# Substitutions in a two-helix minibinder against a phasin domain protein

The starting design is a 70-residue minibinder whose two helices lie against a largely helical site on a phasin domain-containing protein from Ectothiorhodospiraceae.

Target sequence: MMNPTIEQMNKQIEQLVSGPARSFAELSVNHLEALVSNQVELSKSYADLGFKQIRAALDIKAPQDVQSYIESQQDVARELGERVKADAEKVVSLNRKYAEEAQALTQKSVQAAAKAGGQSK

Starting design: FREPFIALLGLKQAMLSKLYEFLEEAESDGDDEMAALERRLIKETKGVIEKFMEEEKETMDYVDGIDNNK

A model of the two together, with the target as the first chain:
Amino acid sequence: MMNPTIEQMNKQIEQLVSGPARSFAELSVNHLEALVSNQVELSKSYADLGFKQIRAALDIKAPQDVQSYIESQQDVARELGERVKADAEKVVSLNRKYAEEAQALTQKSVQAAAKAGGQSK
Amino acid sequence: FREPFIALLGLKQAMLSKLYEFLEEAESDGDDEMAALERRLIKETKGVIEKFMEEEKETMDYVDGIDNNK
């Protein structure tokens, strides 16, 4: 009999919609979770870099300190650019993985629907 | 993806503003050696900003290319 847990509520929803719809919803949630987790990780990395730069700037008291700061910053742009490029490649990879999994799920769902609607031969 | 470049560019431009303040002080004090140093640092800071903007453009062109599958 029905247990009012989230799991049992999901079973009730599946009875109202096809099982493939729930499977696609789970796949979409997993993909969103991966994207959000990746974004949080990258935002922390960028924030750490930003705070490091702000703290270095707070130590500047005279023009001589500026020279050292400028020299330390010349590689930062290149390294940031490389990091941003890698992040963009990761997002593309996550989206491609989702597309491949969605296609595989579609194929499996079509096969399951054919089996459920009649005997598969 | 542009946000990290925007944040760090802002810090560099704040640095440039600070150098102009140092230059104004040195000129007011008549400290010609310090003023010359600060003018050189301003020129170098502007060069760093320009290279930073070039790197941003190159990076964003790459990102736009993989986003558009080009």

The binder's first helix runs from target L80 and V84 toward the turn around target I60 and P63. Its second helix returns past target Q67 and A77 to reach V92. All structures and binding effects described here are computed, not measured in a laboratory.

## Trial 1: L11->I + M34->E

Binder L11 rests against target Q53 and I54, and binder M34 against target P63. With both substitutions, predicted binding is about the same, so the start remains the running best. I11 keeps the same neighbors, while E34 only grazes the proline. The pair could be individually neutral or could offset each other.

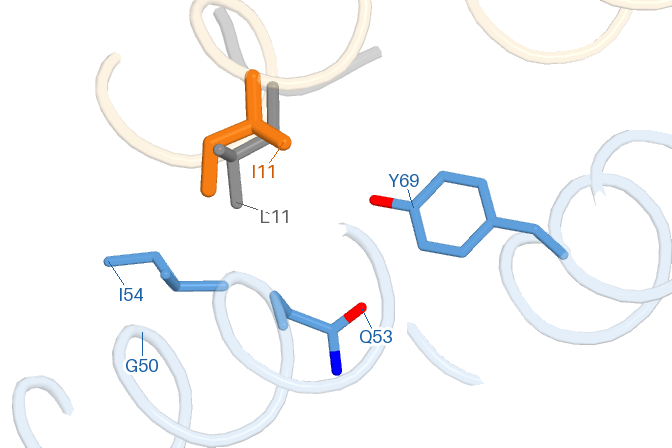
L11->I near target G50, Q53, I54 and Y69, with the old side chain gray, the new one orange and target residues blue. Dashes in these pictures mark polar contacts in a single prediction; some don't hold up in repeat predictions, and the text doesn't count them.

## Trial 2: E55->M

In the second helix, binder E55 lies against target A77 and R78. The methionine variant is a poorer predicted binder. M55 cannot be placed reliably, but losing a negative charge beside the arginine may be the cost.

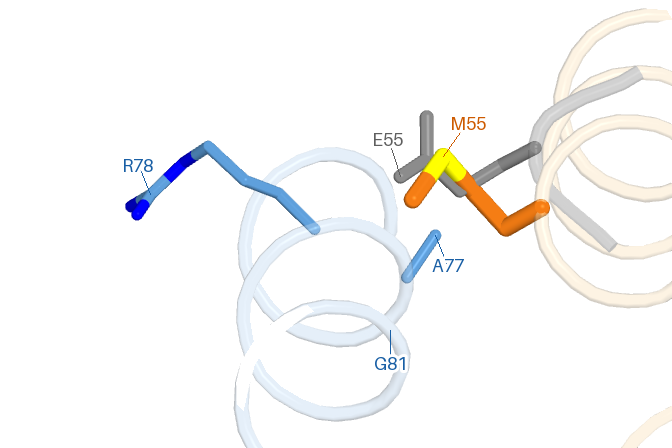
E55->M beside target A77, R78 and G81.

## Trial 3: M15->V

Binder M15 reaches from the first helix to target I60, V66 and Y69. Predicted affinity is higher with valine, and this variant becomes the running best. V15 retains target I60 and Y69, and binder K18 gains a hydrogen bond to the I60 backbone. The shorter side chain may let the target loop settle closer.

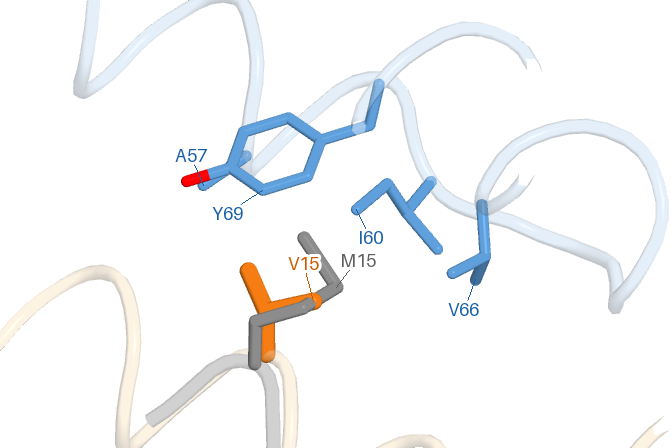
M15->V among target A57, I60, V66 and Y69.

## Trial 4: D67->L

Binder D67, late in the second helix, has no lasting contact with the target. Leucine is computed to be favorable and joins V15 in the running best. L67 just brushes target V92, and binder K18 loses its hydrogen bond. Removing a charge near a nonpolar surface may help, though the contacts explain little of the gain.

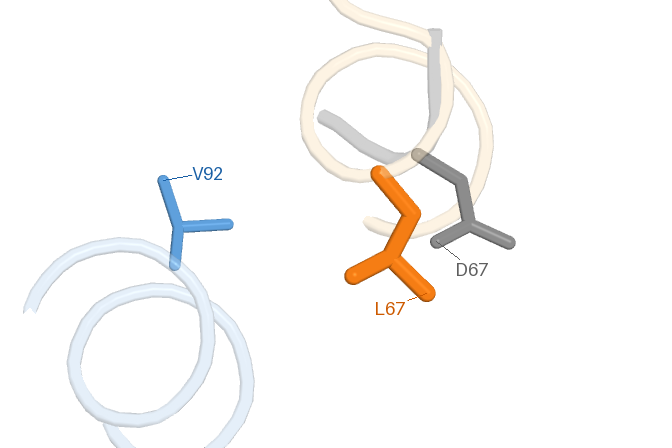
D67->L near target V92.

## Trial 5: F22->H

In the running best, binder F22 covers target A62 and P63. Predicted binding is weaker with histidine. H22 makes no persistent target contact, suggesting that this nonpolar turn prefers the larger, more hydrophobic ring.

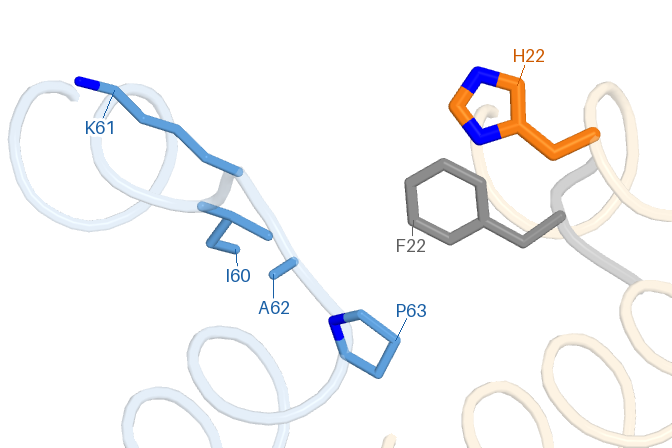
F22->H beside target I60, K61, A62 and P63.

## Trial 6: V63->W

Binder V63 sits against target A88. The tryptophan variant is expected to be a much weaker binder. W63 still touches that alanine, but binder F1 and I66 both lose it, and I66 also loses target E89. The bulky indole probably crowds its neighbors off the target helix.

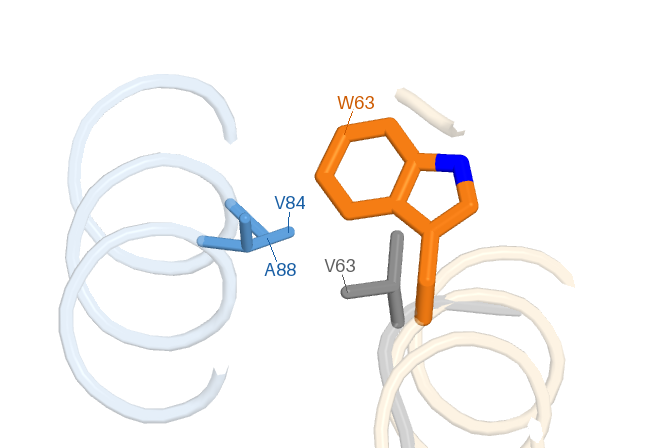
V63->W with target V84 and A88.

## Trial 7: F5->M

Early in the first helix, binder F5 nestles against target L80 and V84. With methionine, predicted affinity is far lower. M5 reaches only L80, which binder F52 now loses. A flexible chain seems unable to support this hydrophobic cluster as the ring does.

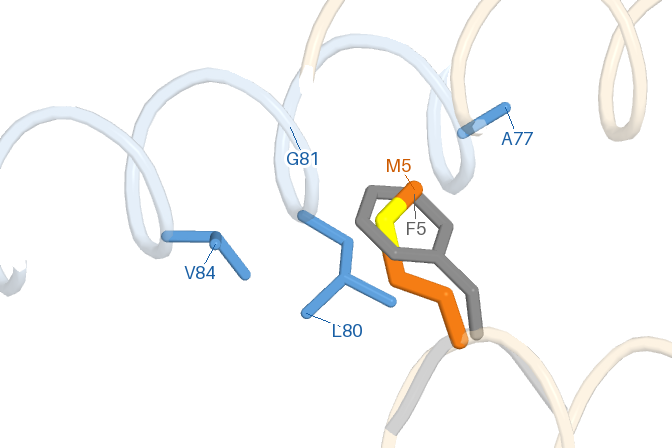
F5->M facing target A77, L80, G81 and V84.

## Trial 8: F5->L

Leucine now replaces the binder ring that spans target L80 and V84. The result is a much poorer predicted binder. L5 likewise touches L80 alone, so hydrophobicity without the ring's breadth appears insufficient.

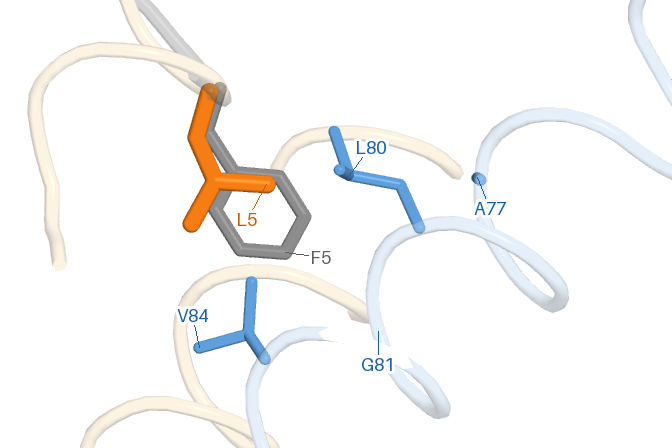
F5->L facing target A77, L80, G81 and V84.

## Trial 9: M34->W

Binder M34 meets target P63 from the second helix. Tryptophan is computed to be unfavorable. W34 keeps the proline contact, but binder F22 loses target A62, perhaps because the added bulk disturbs the fit around the turn.

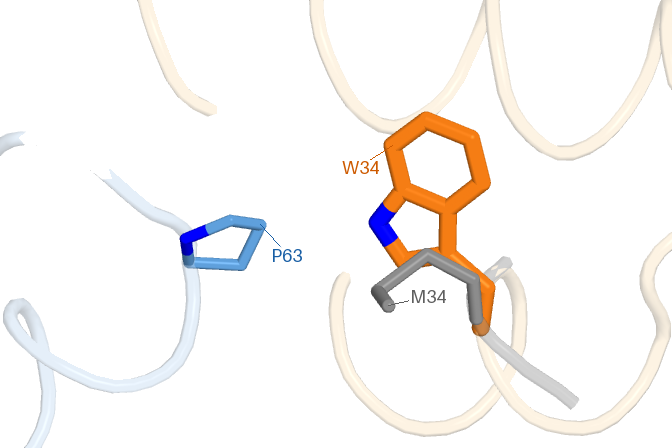
M34->W beside target P63.

## Trial 10: F1->H + Y62->W

Binder F1 touches target V84, D87 and A88, while binder Y62 lies along target K85 and E89 and hydrogen-bonds to the latter. Predicted affinity is essentially unchanged, and neither substitution is kept. H1 gives up A88 but forms a hydrogen bond to D87, whereas W62 keeps its packing without the bond to E89. These exchanges may balance.

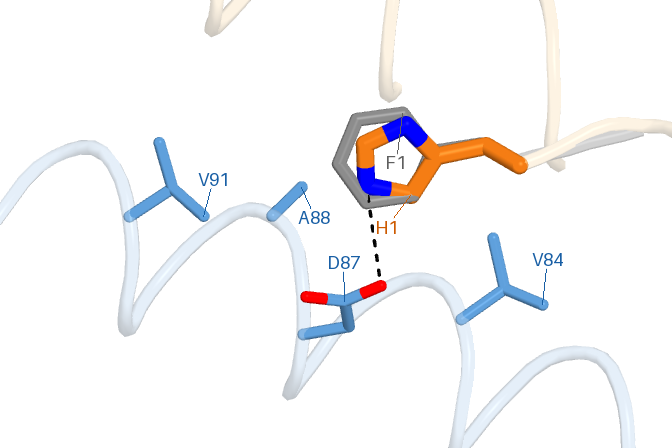
F1->H near target V84, D87, A88 and V91.

## Trial 11: F5->W + F52->H

Binder F5 contacts target L80 and V84, and binder F52 contacts target A77 and L80. The double variant is a comparable predicted binder, and the running best stands. W5 spreads over target A77, L80 and G81, while H52 hardly reaches A77. A broad aromatic face at position 5 may preserve packing that methionine and leucine cannot.

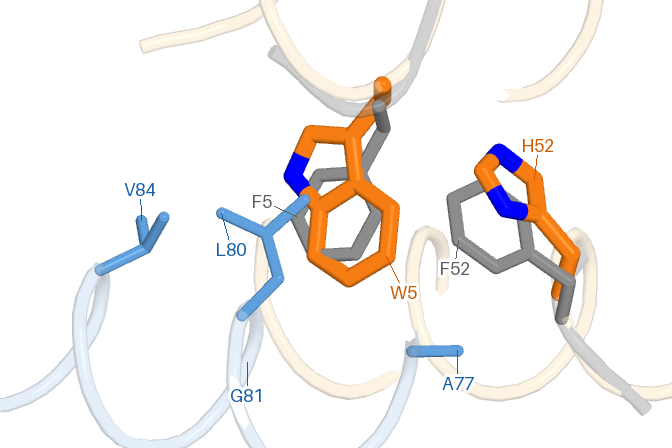
F5->W + F52->H with target A77, L80, G81 and V84.

## Trial 12: L19->Y + E38->W

Binder L19 leans on target V66, and binder E38 on target P63. Predicted binding is far weaker after these substitutions. Y19 hydrogen-bonds to target Y69, and W38 finds no stable partner on the target.

Binder F1, K12 and R40 gain contacts with target V91, Q53 and V66, respectively, but binder L8 loses target L49 and Q53, and binder L11 also loses Q53. Such scattered changes suggest that the whole binder shifts, although neither substitution can be blamed alone.

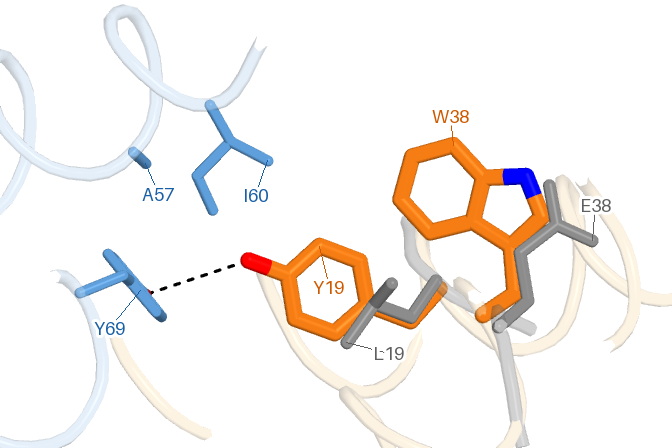
L19->Y + E38->W near target A57, I60 and Y69, with the old binder laid onto the new pose.

## Trial 13: M34->E

Binder M34, against target P63, changes to glutamate, this time alone. Predicted affinity is lower. E34 scarcely meets the proline, whose nonpolar ring is probably a poor partner for a carboxylate. This hints that L11->I offset a cost in trial 1, though the background differs.

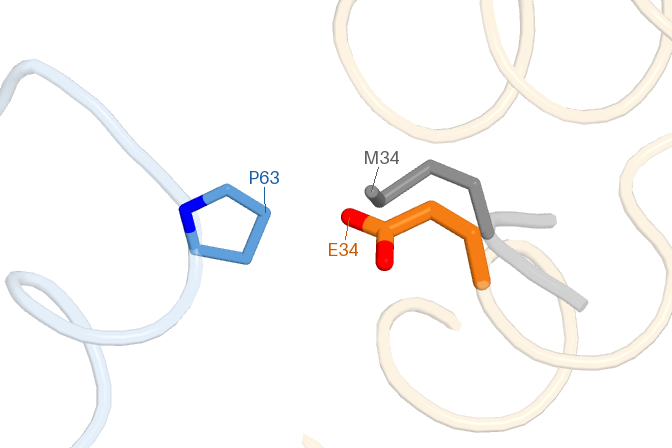
M34->E beside target P63.

## Trial 14: R40->K

Binder R40 donates a hydrogen bond to target Q67. Lysine is computed to be roughly neutral and is not carried forward. K40 only skims the glutamine, so that bond appears to contribute little.

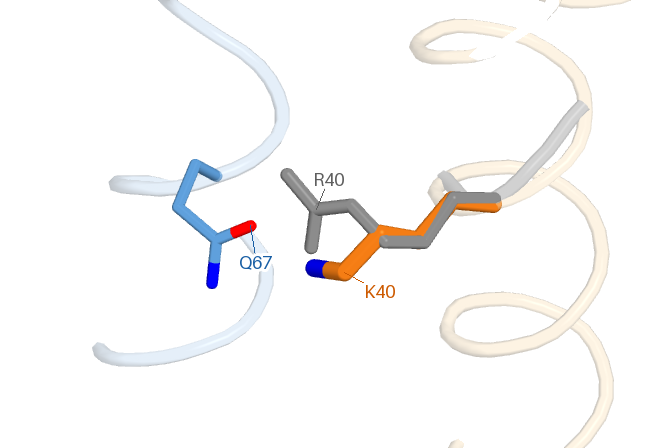
R40->K beside target Q67.

## Trial 15: F5->V

Valine replaces binder F5 over target L80 and V84. This variant is expected to be a far weaker binder. V5 makes no consistent target contact, and binder E55 loses target A77 and R78. Valine is probably too short to bridge the gap, loosening the neighboring packing too.

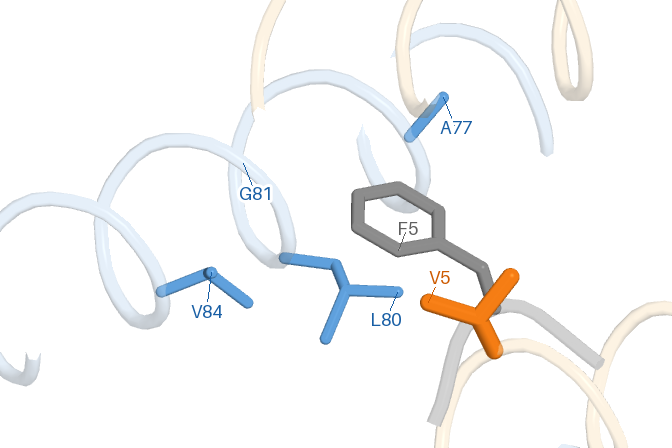
F5->V facing target A77, L80, G81 and V84.

## Trial 16: F52->H

Binder F52, which touches target A77 and L80, becomes histidine with F5 left in place. Predicted binding holds about level, and F52 stays. H52 retains A77, and binder K12 gains packing against target Q73. Comparison with trial 11 suggests that tryptophan at position 5 is also about neutral, at least alongside H52.

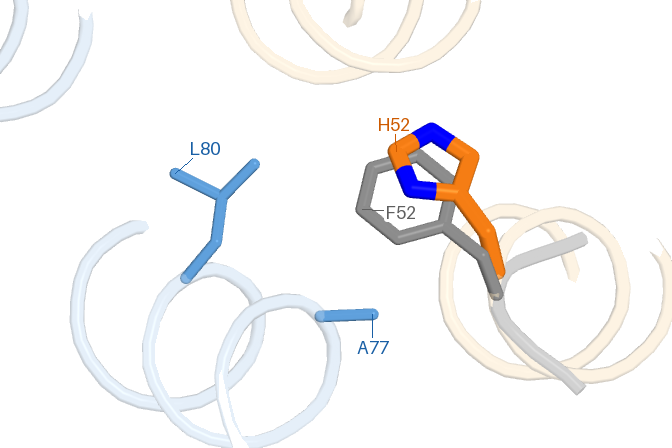
F52->H with target A77 and L80.

## Trial 17: F1->Y

At the binder's amino terminus, F1 lies across target V84, D87 and A88. The tyrosine variant is a poorer predicted binder. Y1 keeps V84 and A88 but loses D87, and binder F52 loses target L80. Accommodating the hydroxyl may displace the ring.

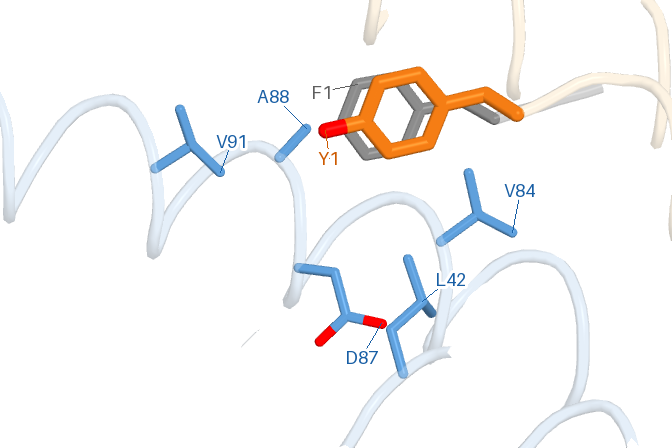
F1->Y among target L42, V84, D87, A88 and V91.

## Trial 18: L11->I + K70->Q

Binder L11 contacts target Q53 and I54, while the binder's terminal K70 has no settled target contact. Predicted binding is stronger, and both substitutions enter the running best. I11 keeps its neighbors, Q70 rests on target V92, and binder V15 gains target A57. Either a subtly better fit of the first helix or the new terminal contact could contribute, and no trial tests either substitution alone.

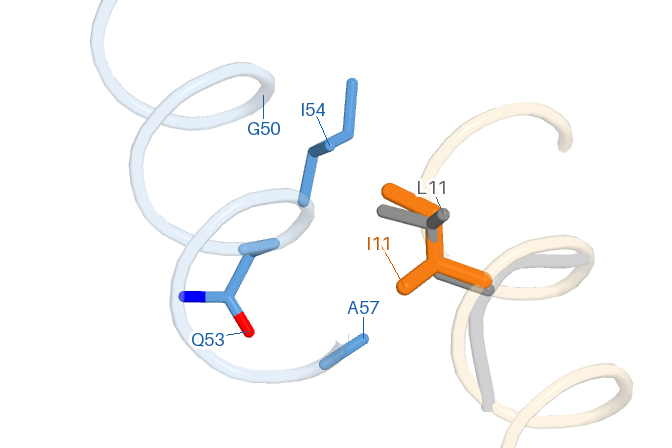
L11->I near target G50, Q53, I54 and A57.

## The design with L11->I + M15->V + D67->L + K70->Q

The trial 18 variant is the best overall: FREPFIALLGIKQAVLSKLYEFLEEAESDGDDEMAALERRLIKETKGVIEKFMEEEKETMDYVDGILNNQ

It is a far better predicted binder than the start. Its interface is modelled with confidence and again includes the hydrogen bond from binder K18 to the backbone of target I60.

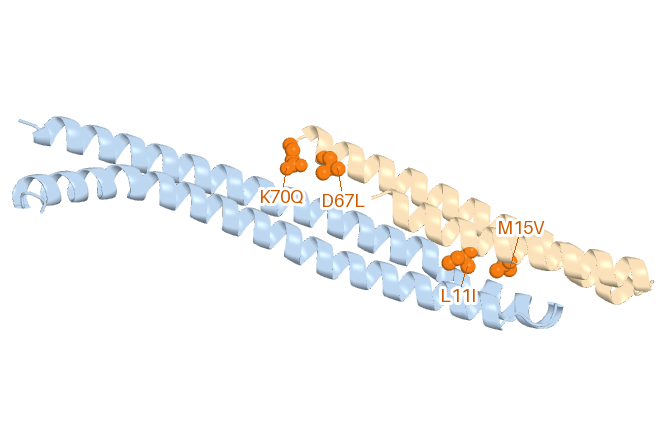
The final complex, with the target pale blue, the binder pale orange and the side chains that differ from the start as orange spheres.

## What this target wants from a binder

The predictions favor a broad aromatic side chain at binder position 5, over the patch around target L80 and V84. Phenylalanine serves, and tryptophan is tolerated alongside H52. Nearby, they favor compact valine at binder position 63 against target A88, phenylalanine over tyrosine at position 1, and glutamate over methionine at position 55, beside target R78.

Around the target's I60 to P63 turn, the preference is for closely fitted nonpolar side chains: binder V15, F22 and M34. Leucine is favored over aspartate at binder position 67, near target V92, and binder I11 and Q70 are favored as a pair. Binder positions 40 and 52 appear more forgiving, accepting lysine and histidine, respectively.

The predictions argue against histidine at binder position 22 and against glutamate or tryptophan at 34. The changes most costly to predicted binding, and so most worth avoiding, are methionine, leucine or valine at position 5, tryptophan at 63, and the bulky combination of Y19 and W38.